# Nanobody mutations against a bacterial PD(D/E)XK endonuclease domain-containing protein

The target was a bacterial PD(D/E)XK endonuclease domain-containing protein.

Target sequence: MAETKRKGDIGEAMIMADILRRGYKIAIPWGEDWSFDLIAYRKNVFERVQCKYIKSDGRALHIPCRSINNWSIRKYTKNDIDWLVAYDKTTNCCYYISSDILGSGMSSITLRFKKSKNNQYKNIRWAEDFKEF

Starting nanobody, numbered sequentially along its chain: EVQLVESGGGVVQPGGSLRLSCVASRIDIDDNMMAWYRQTPGNQRDWLATIKSETKIKYADSVKGRFTVSRDNAKNTVYLQMNSLRPEDTALYYCRDELFDYWGQGTLVTVSS

Computed backbone of the complex, before any changes:
Amino acid sequence: MAETKRKGDIGEAMIMADILRRGYKIAIPWGEDWSFDLIAYRKNVFERVQCKYIKSDGRALHIPCRSINNWSIRKYTKNDIDWLVAYDKTTNCCYYISSDILGSGMSSITLRFKKSKNNQYKNIRWAEDFKEF
Amino acid sequence: EVQLVESGGGVVQPGGSLRLSCVASRIDIDDNMMAWYRQTPGNQRDWLATIKSETKIKYADSVKGRFTVSRDNAKNTVYLQMNSLRPEDTALYYCRDELFDYWGQGTLVTVSS
């Protein structure tokens, strides 16, 4: 069994469970070529969710904001998804990033757990602020 | 901060071999699409090879058969084995994490008599 697929499956399962325990519904798109993994139904709105499995170092969570299709790479935008959600194995938590934050596209986003060693706080996104859905 | 650090560059004679390493810190590269590029002065960076997984690897025609990409996930490292080196392989060699769009600082390879 491929380790990469198993980690991806774990990430999706953990995120589905997290969304369900918040009281929302889940739908799974049928077929191939979808730009997202899940649909969440909340507050009478269907929302496209892209899932990521991450193993952070406990200091910061680095989340890729790109998709790989075959050998091509493109950035997620709000045209593609509504939420980018990362399950972090280290903290065992899910972190919810609105596609509004992605804007026209980002390569990655960093959510910090701890202060950096060089005390640079400009544009810092704290991981605790991204636990809400 | 996330860093990719290349090493293993140096001076080698034509026909020789070098093994480059790219060690990542602060991110896990296990599932990441990793690539090697090189750059000569005054030119854009040239793509050499990409590894998606241990069994899914793609090479530029210019290096196919001479260069081999591999990874060691336990060491968070990607390698470029360069064999049958030629003077035109002289360049600054960069490792890139394509998923995150992170670059290393490069390691210099000089192939000369």

All structures and binding outcomes here were computed from modelled interfaces rather than measured.

## Round 1: F100S + Y102F

With F100S + Y102F in place, the binder was predicted to bind worse than the starting design. In CDR3, F100 had rested against target H62, I63 and P64, while Y102 only grazed the target. Serine may have been too small to cover that patch, but the mutant yielded no reliable model and neither mutation was tested alone.

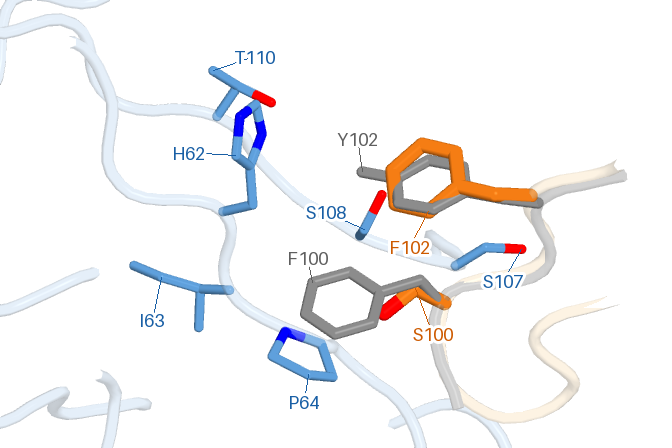
F100S + Y102F near target H62, I63 and P64, with old side chains gray, new ones orange and target residues blue. Throughout, dashed lines are the polar contacts of just the one model drawn; the discussion ignores those that don't recur across predictions.

## Round 2: K58R + D101E + Y102N

K58R + D101E + Y102N weakened predicted binding. CDR2's K58 had lain against target W71, and CDR3's D101 had formed a salt bridge with target R66 and a hydrogen bond to target S107. Both charges were preserved, but the mutant could not be placed confidently, leaving the cause open.

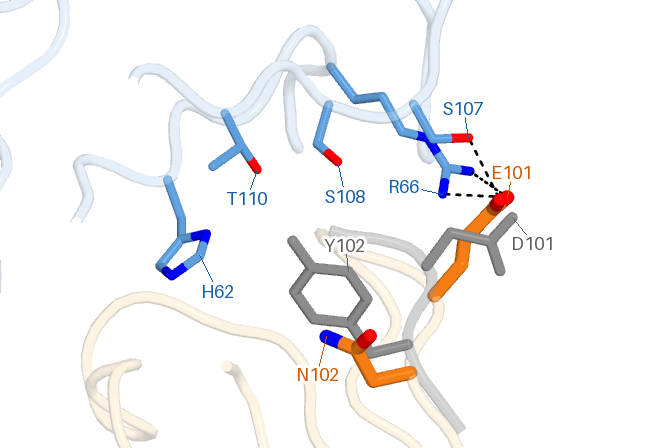
D101E + Y102N near target H62, R66 and S107.

## Round 3: F100L + D101K

With F100L + D101K, recognition of the target was expected to deteriorate sharply. No dependable structure emerged. Lysine replaced the acidic partner of target R66 with a positive charge, so repulsion was a reasonable suspect, although the binder also lost its ring at position 100.

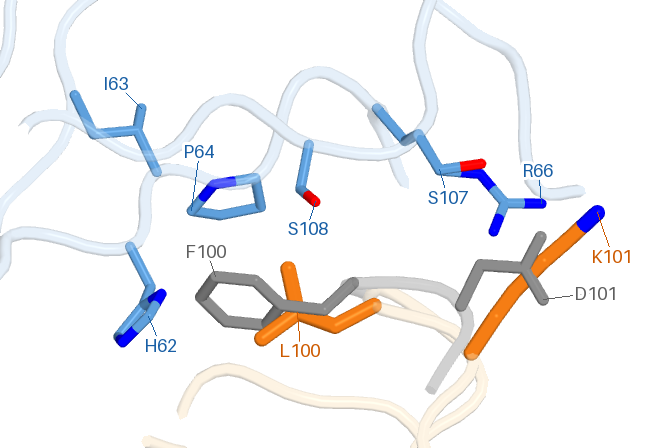
F100L + D101K near target H62, P64, R66 and S107.

## Round 4: K52R

Carrying K52R, the binder was predicted to bind about as well as before. Like lysine, this CDR2 arginine hydrogen-bonded to the backbone of target N70 and leaned on target W71. Its extra packing against N70 brought no clear benefit, and the starting design remained the current lead.

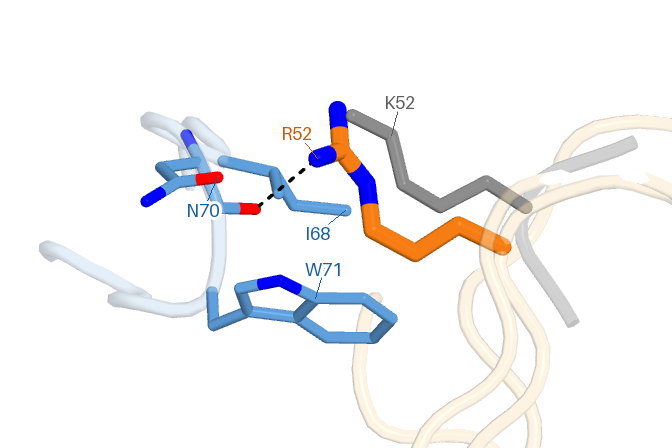
K52R near target N70 and W71.

## Round 5: D101H

D101H greatly weakened predicted binding. The mutant's placement was uncertain, but this single mutation showed that binder position 101 mattered. Histidine is bulkier than aspartate and lacks its negative charge, so it presumably could not replace the salt bridge to target R66.

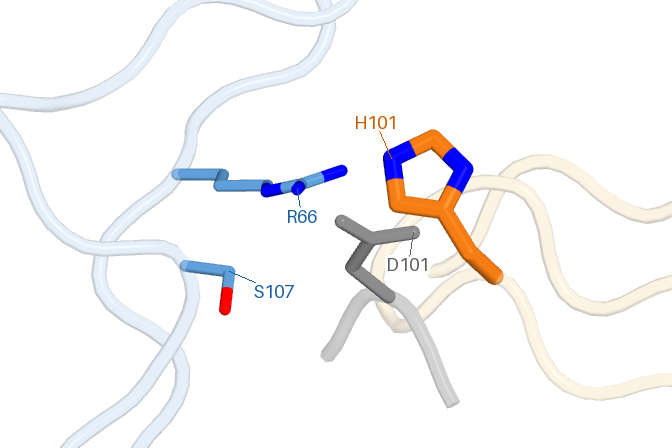
D101H near target R66 and S107.

## Round 6: K58M + E98Q

K58M + E98Q was expected to impair recognition. Each mutation removed a charge, one beside target W71 and the other in CDR3, where E98 had touched target I73 and made a backbone hydrogen bond to target R66. Neither original residue formed a salt bridge with the target, and without a trustworthy model the decline went unexplained.

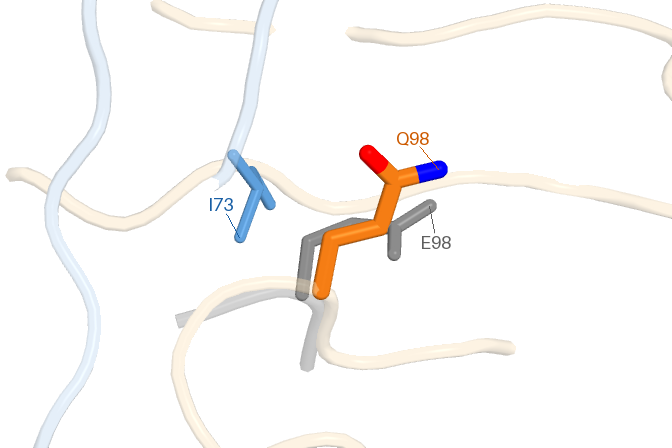
E98Q near target I73.

## Round 7: I57T + L99I + F100L

With I57T + L99I + F100L, the binder was predicted to bind much as the current lead did. T57 stayed peripheral in CDR2, and I99 kept leucine's contacts with target P64 and I68. L100 lost target I63 but gained a backbone hydrogen bond to target S108, while binder Y102 gained a hydrogen bond to target H62. These changes may have balanced out, and the mutations were not kept.

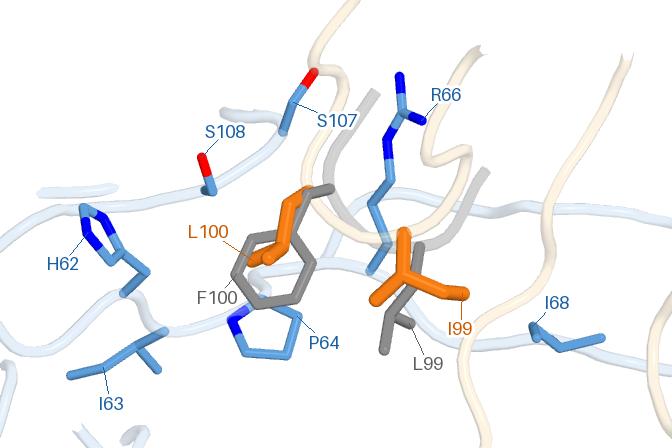
L99I + F100L near target H62, P64, I68 and S108.

## Round 8: F100Y

F100Y strengthened predicted binding and became the current lead. Tyrosine preserved the ring's packing against target H62, I63 and P64 and added a hydrogen bond to the H62 backbone. Its hydroxyl probably explained the gain, supplying a polar contact without sacrificing the nonpolar ones.

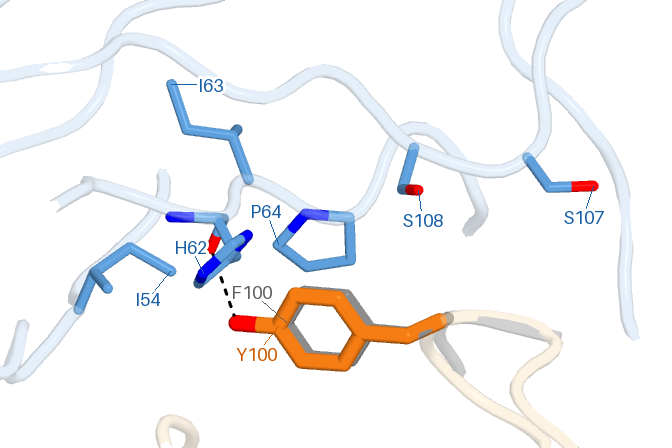
F100Y near target H62, I63 and P64.

## Round 9: D28E + K52R + I57V

With D28E + K52R + I57V, recognition was expected to improve, and all three were carried forward. In CDR1, D28 had only brushed target K55; the longer E28 packed against it and formed a salt bridge with target K7. R52 added a second hydrogen bond to target N70, while V57 stayed marginal. K52R alone had been neutral, making glutamate's reach an attractive but unproven explanation.

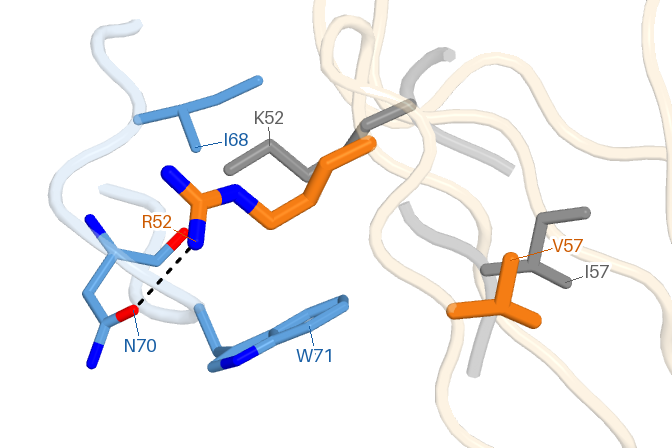
K52R + I57V near target N70 and W71.

## Round 10: M33L + E54D

Bearing M33L + E54D, the binder was predicted to bind better, and this design became the current lead. CDR1's L33 touched target I68, W71 and I73, just as methionine had, and CDR2 position 54 made no lasting contact in either form. Binder R52 lost its bond to the target N70 backbone, and binder D101 its packing on target R66, though the salt bridge survived. Leucine may have fitted the hydrophobic patch better, but the contacts did not explain the gain.

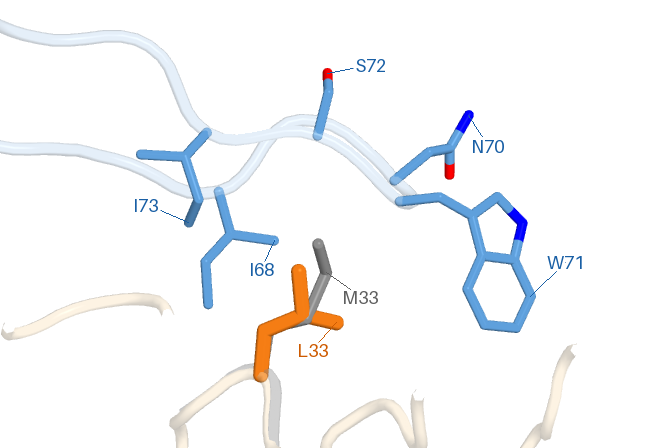
M33L near target I68, W71 and I73.

## Round 11: D31Q + R52L + L99W

D31Q + R52L + L99W greatly weakened predicted binding. CDR1's Q31 lost aspartate's hydrogen bond to target T4, and L52 lost arginine's to target N70. In the current lead, L99 had touched target P64, R66, S67 and I68; the larger tryptophan kept only P64 and I68. Any of these losses could have contributed.

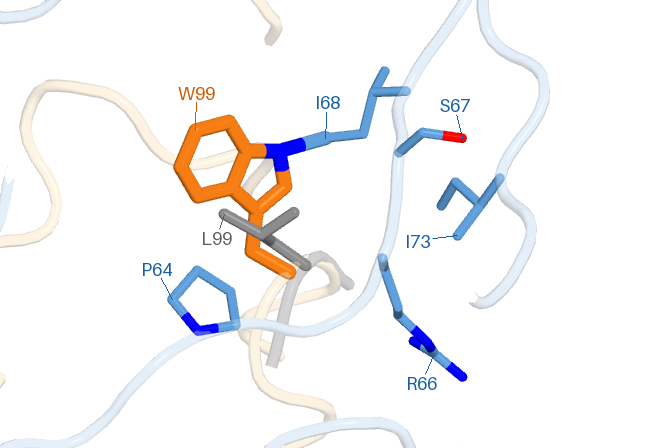
L99W near target P64, R66, S67 and I68.

## Round 12: E28Y + E98A + D101W

With E28Y + E98A + D101W, recognition was expected to deteriorate severely. Y28 lost the salt bridge that E28 by then made with target K55. W101 lay against target R66 and S107 without aspartate's salt bridge or hydrogen bond, whereas A98 kept glutamate's contacts. Aromatic packing was apparently a poor substitute for charge pairing.

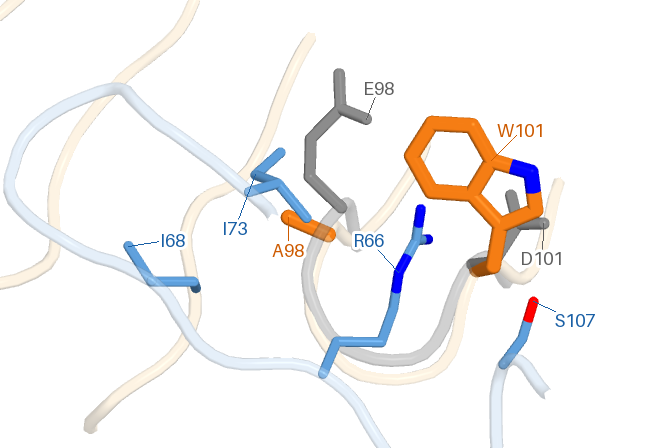
E98A + D101W near target R66, I73 and S107.

## Round 13: N32Q + L33P

With N32Q + L33P in CDR1, the binder was predicted to bind worse. Q32 lost asparagine's faint touch on target I68, and P33 kept I68 but gave up target W71 and I73. Binder I27 and K56 also lost contacts, while binder S53 gained a hydrogen bond to target T4. Proline's short, rigid ring may have uncovered the hydrophobic patch and shifted the loops.

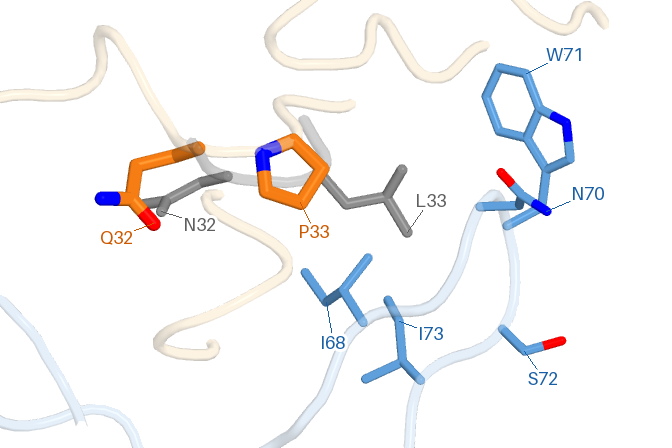
N32Q + L33P near target I68, W71 and I73.

## Round 14: R52W + Y100F

R52W + Y100F weakened predicted binding by a wide margin. W52 spread across target I68, N70 and W71 but lost the hydrogen bond to N70. F100 retained its packing but lost the bond to the target H62 backbone. Reversing round 8 probably accounted for part of the drop, with tryptophan's share unresolved.

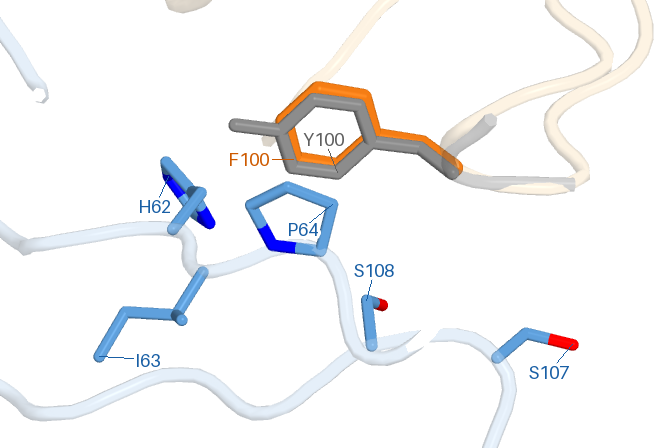
Y100F near target H62, I63 and P64.

## Round 15: R26N + D101E

R26N + D101E was expected to impair recognition greatly. CDR1's R26 had formed a salt bridge with target D57 and packed against target R59 despite their like charges; asparagine lost both contacts. E101 kept the bonds to target R66 and S107. The contacts therefore pointed toward R26N, though glutamate's extra length could also have been costly.

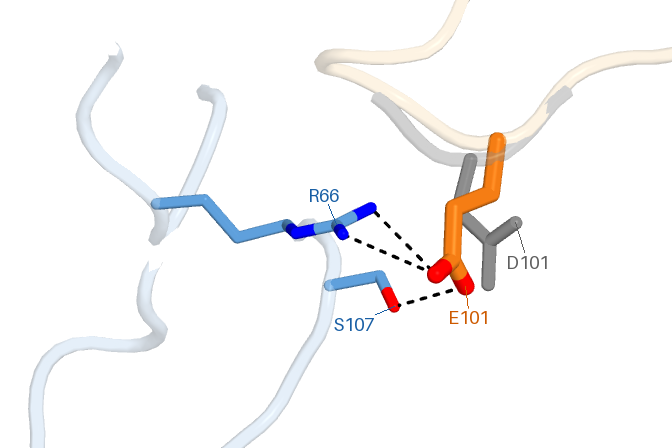
D101E near target R66 and S107.

## Round 16: T50L + E98T + D101T

With T50L + E98T + D101T, the binder was predicted to bind far worse. CDR2's L50 still touched target W71, and T98 preserved glutamate's contacts. T101, however, lost the salt bridge to target R66 and the hydrogen bond to target S107, and binder E28 lost its salt bridge to target K55. The missing charge pairs were the likeliest cause.

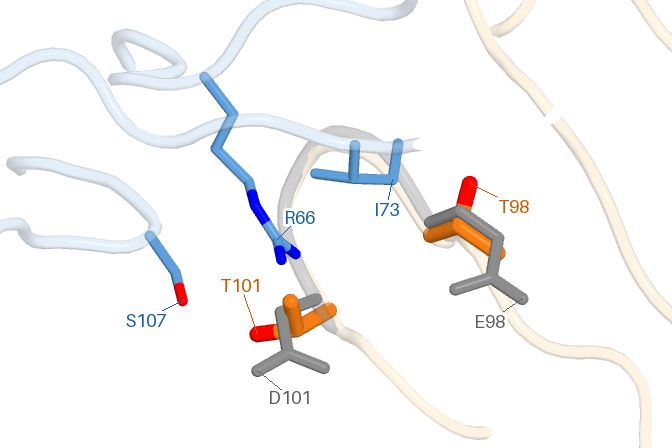
E98T + D101T near target R66, I73 and S107.

## The overall best design

The round 10 design was the best, carrying D28E + M33L + K52R + E54D + I57V + F100Y. Its predicted binding was far better than the starting design's, and its modelled interface was moderately confident.

Final sequence: EVQLVESGGGVVQPGGSLRLSCVASRIEIDDNLMAWYRQTPGNQRDWLATIRSDTKVKYADSVKGRFTVSRDNAKNTVYLQMNSLRPEDTALYYCRDELYDYWGQGTLVTVSS

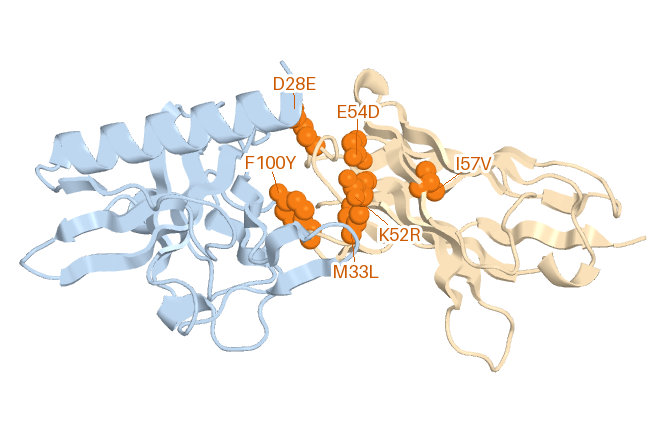
The whole final complex, with the target pale blue, the binder pale orange and side chains that differ from the start as orange spheres.

## What this target wants from a binder

The predictions favored tyrosine at binder position 100, covering target H62, I63 and P64 while hydrogen-bonding to the backbone, and aspartate at 101, pairing with target R66 and S107. Single mutations supported both choices. Every design that replaced D101 fared worse, even with glutamate.

Evidence elsewhere came from combined mutations. It favored medium-sized aliphatic side chains at binder positions 33 and 99, against target I68, W71, I73 and P64. Around them, it favored charged binder residues with specific partners: R26 for target D57, E28 for target K55 or K7, D31 for target T4, and arginine or lysine at 52 for target N70.

The predictions argued against proline at binder position 33, tryptophan at 99, and trading salt bridges or hydrogen bonds for hydrophobic bulk.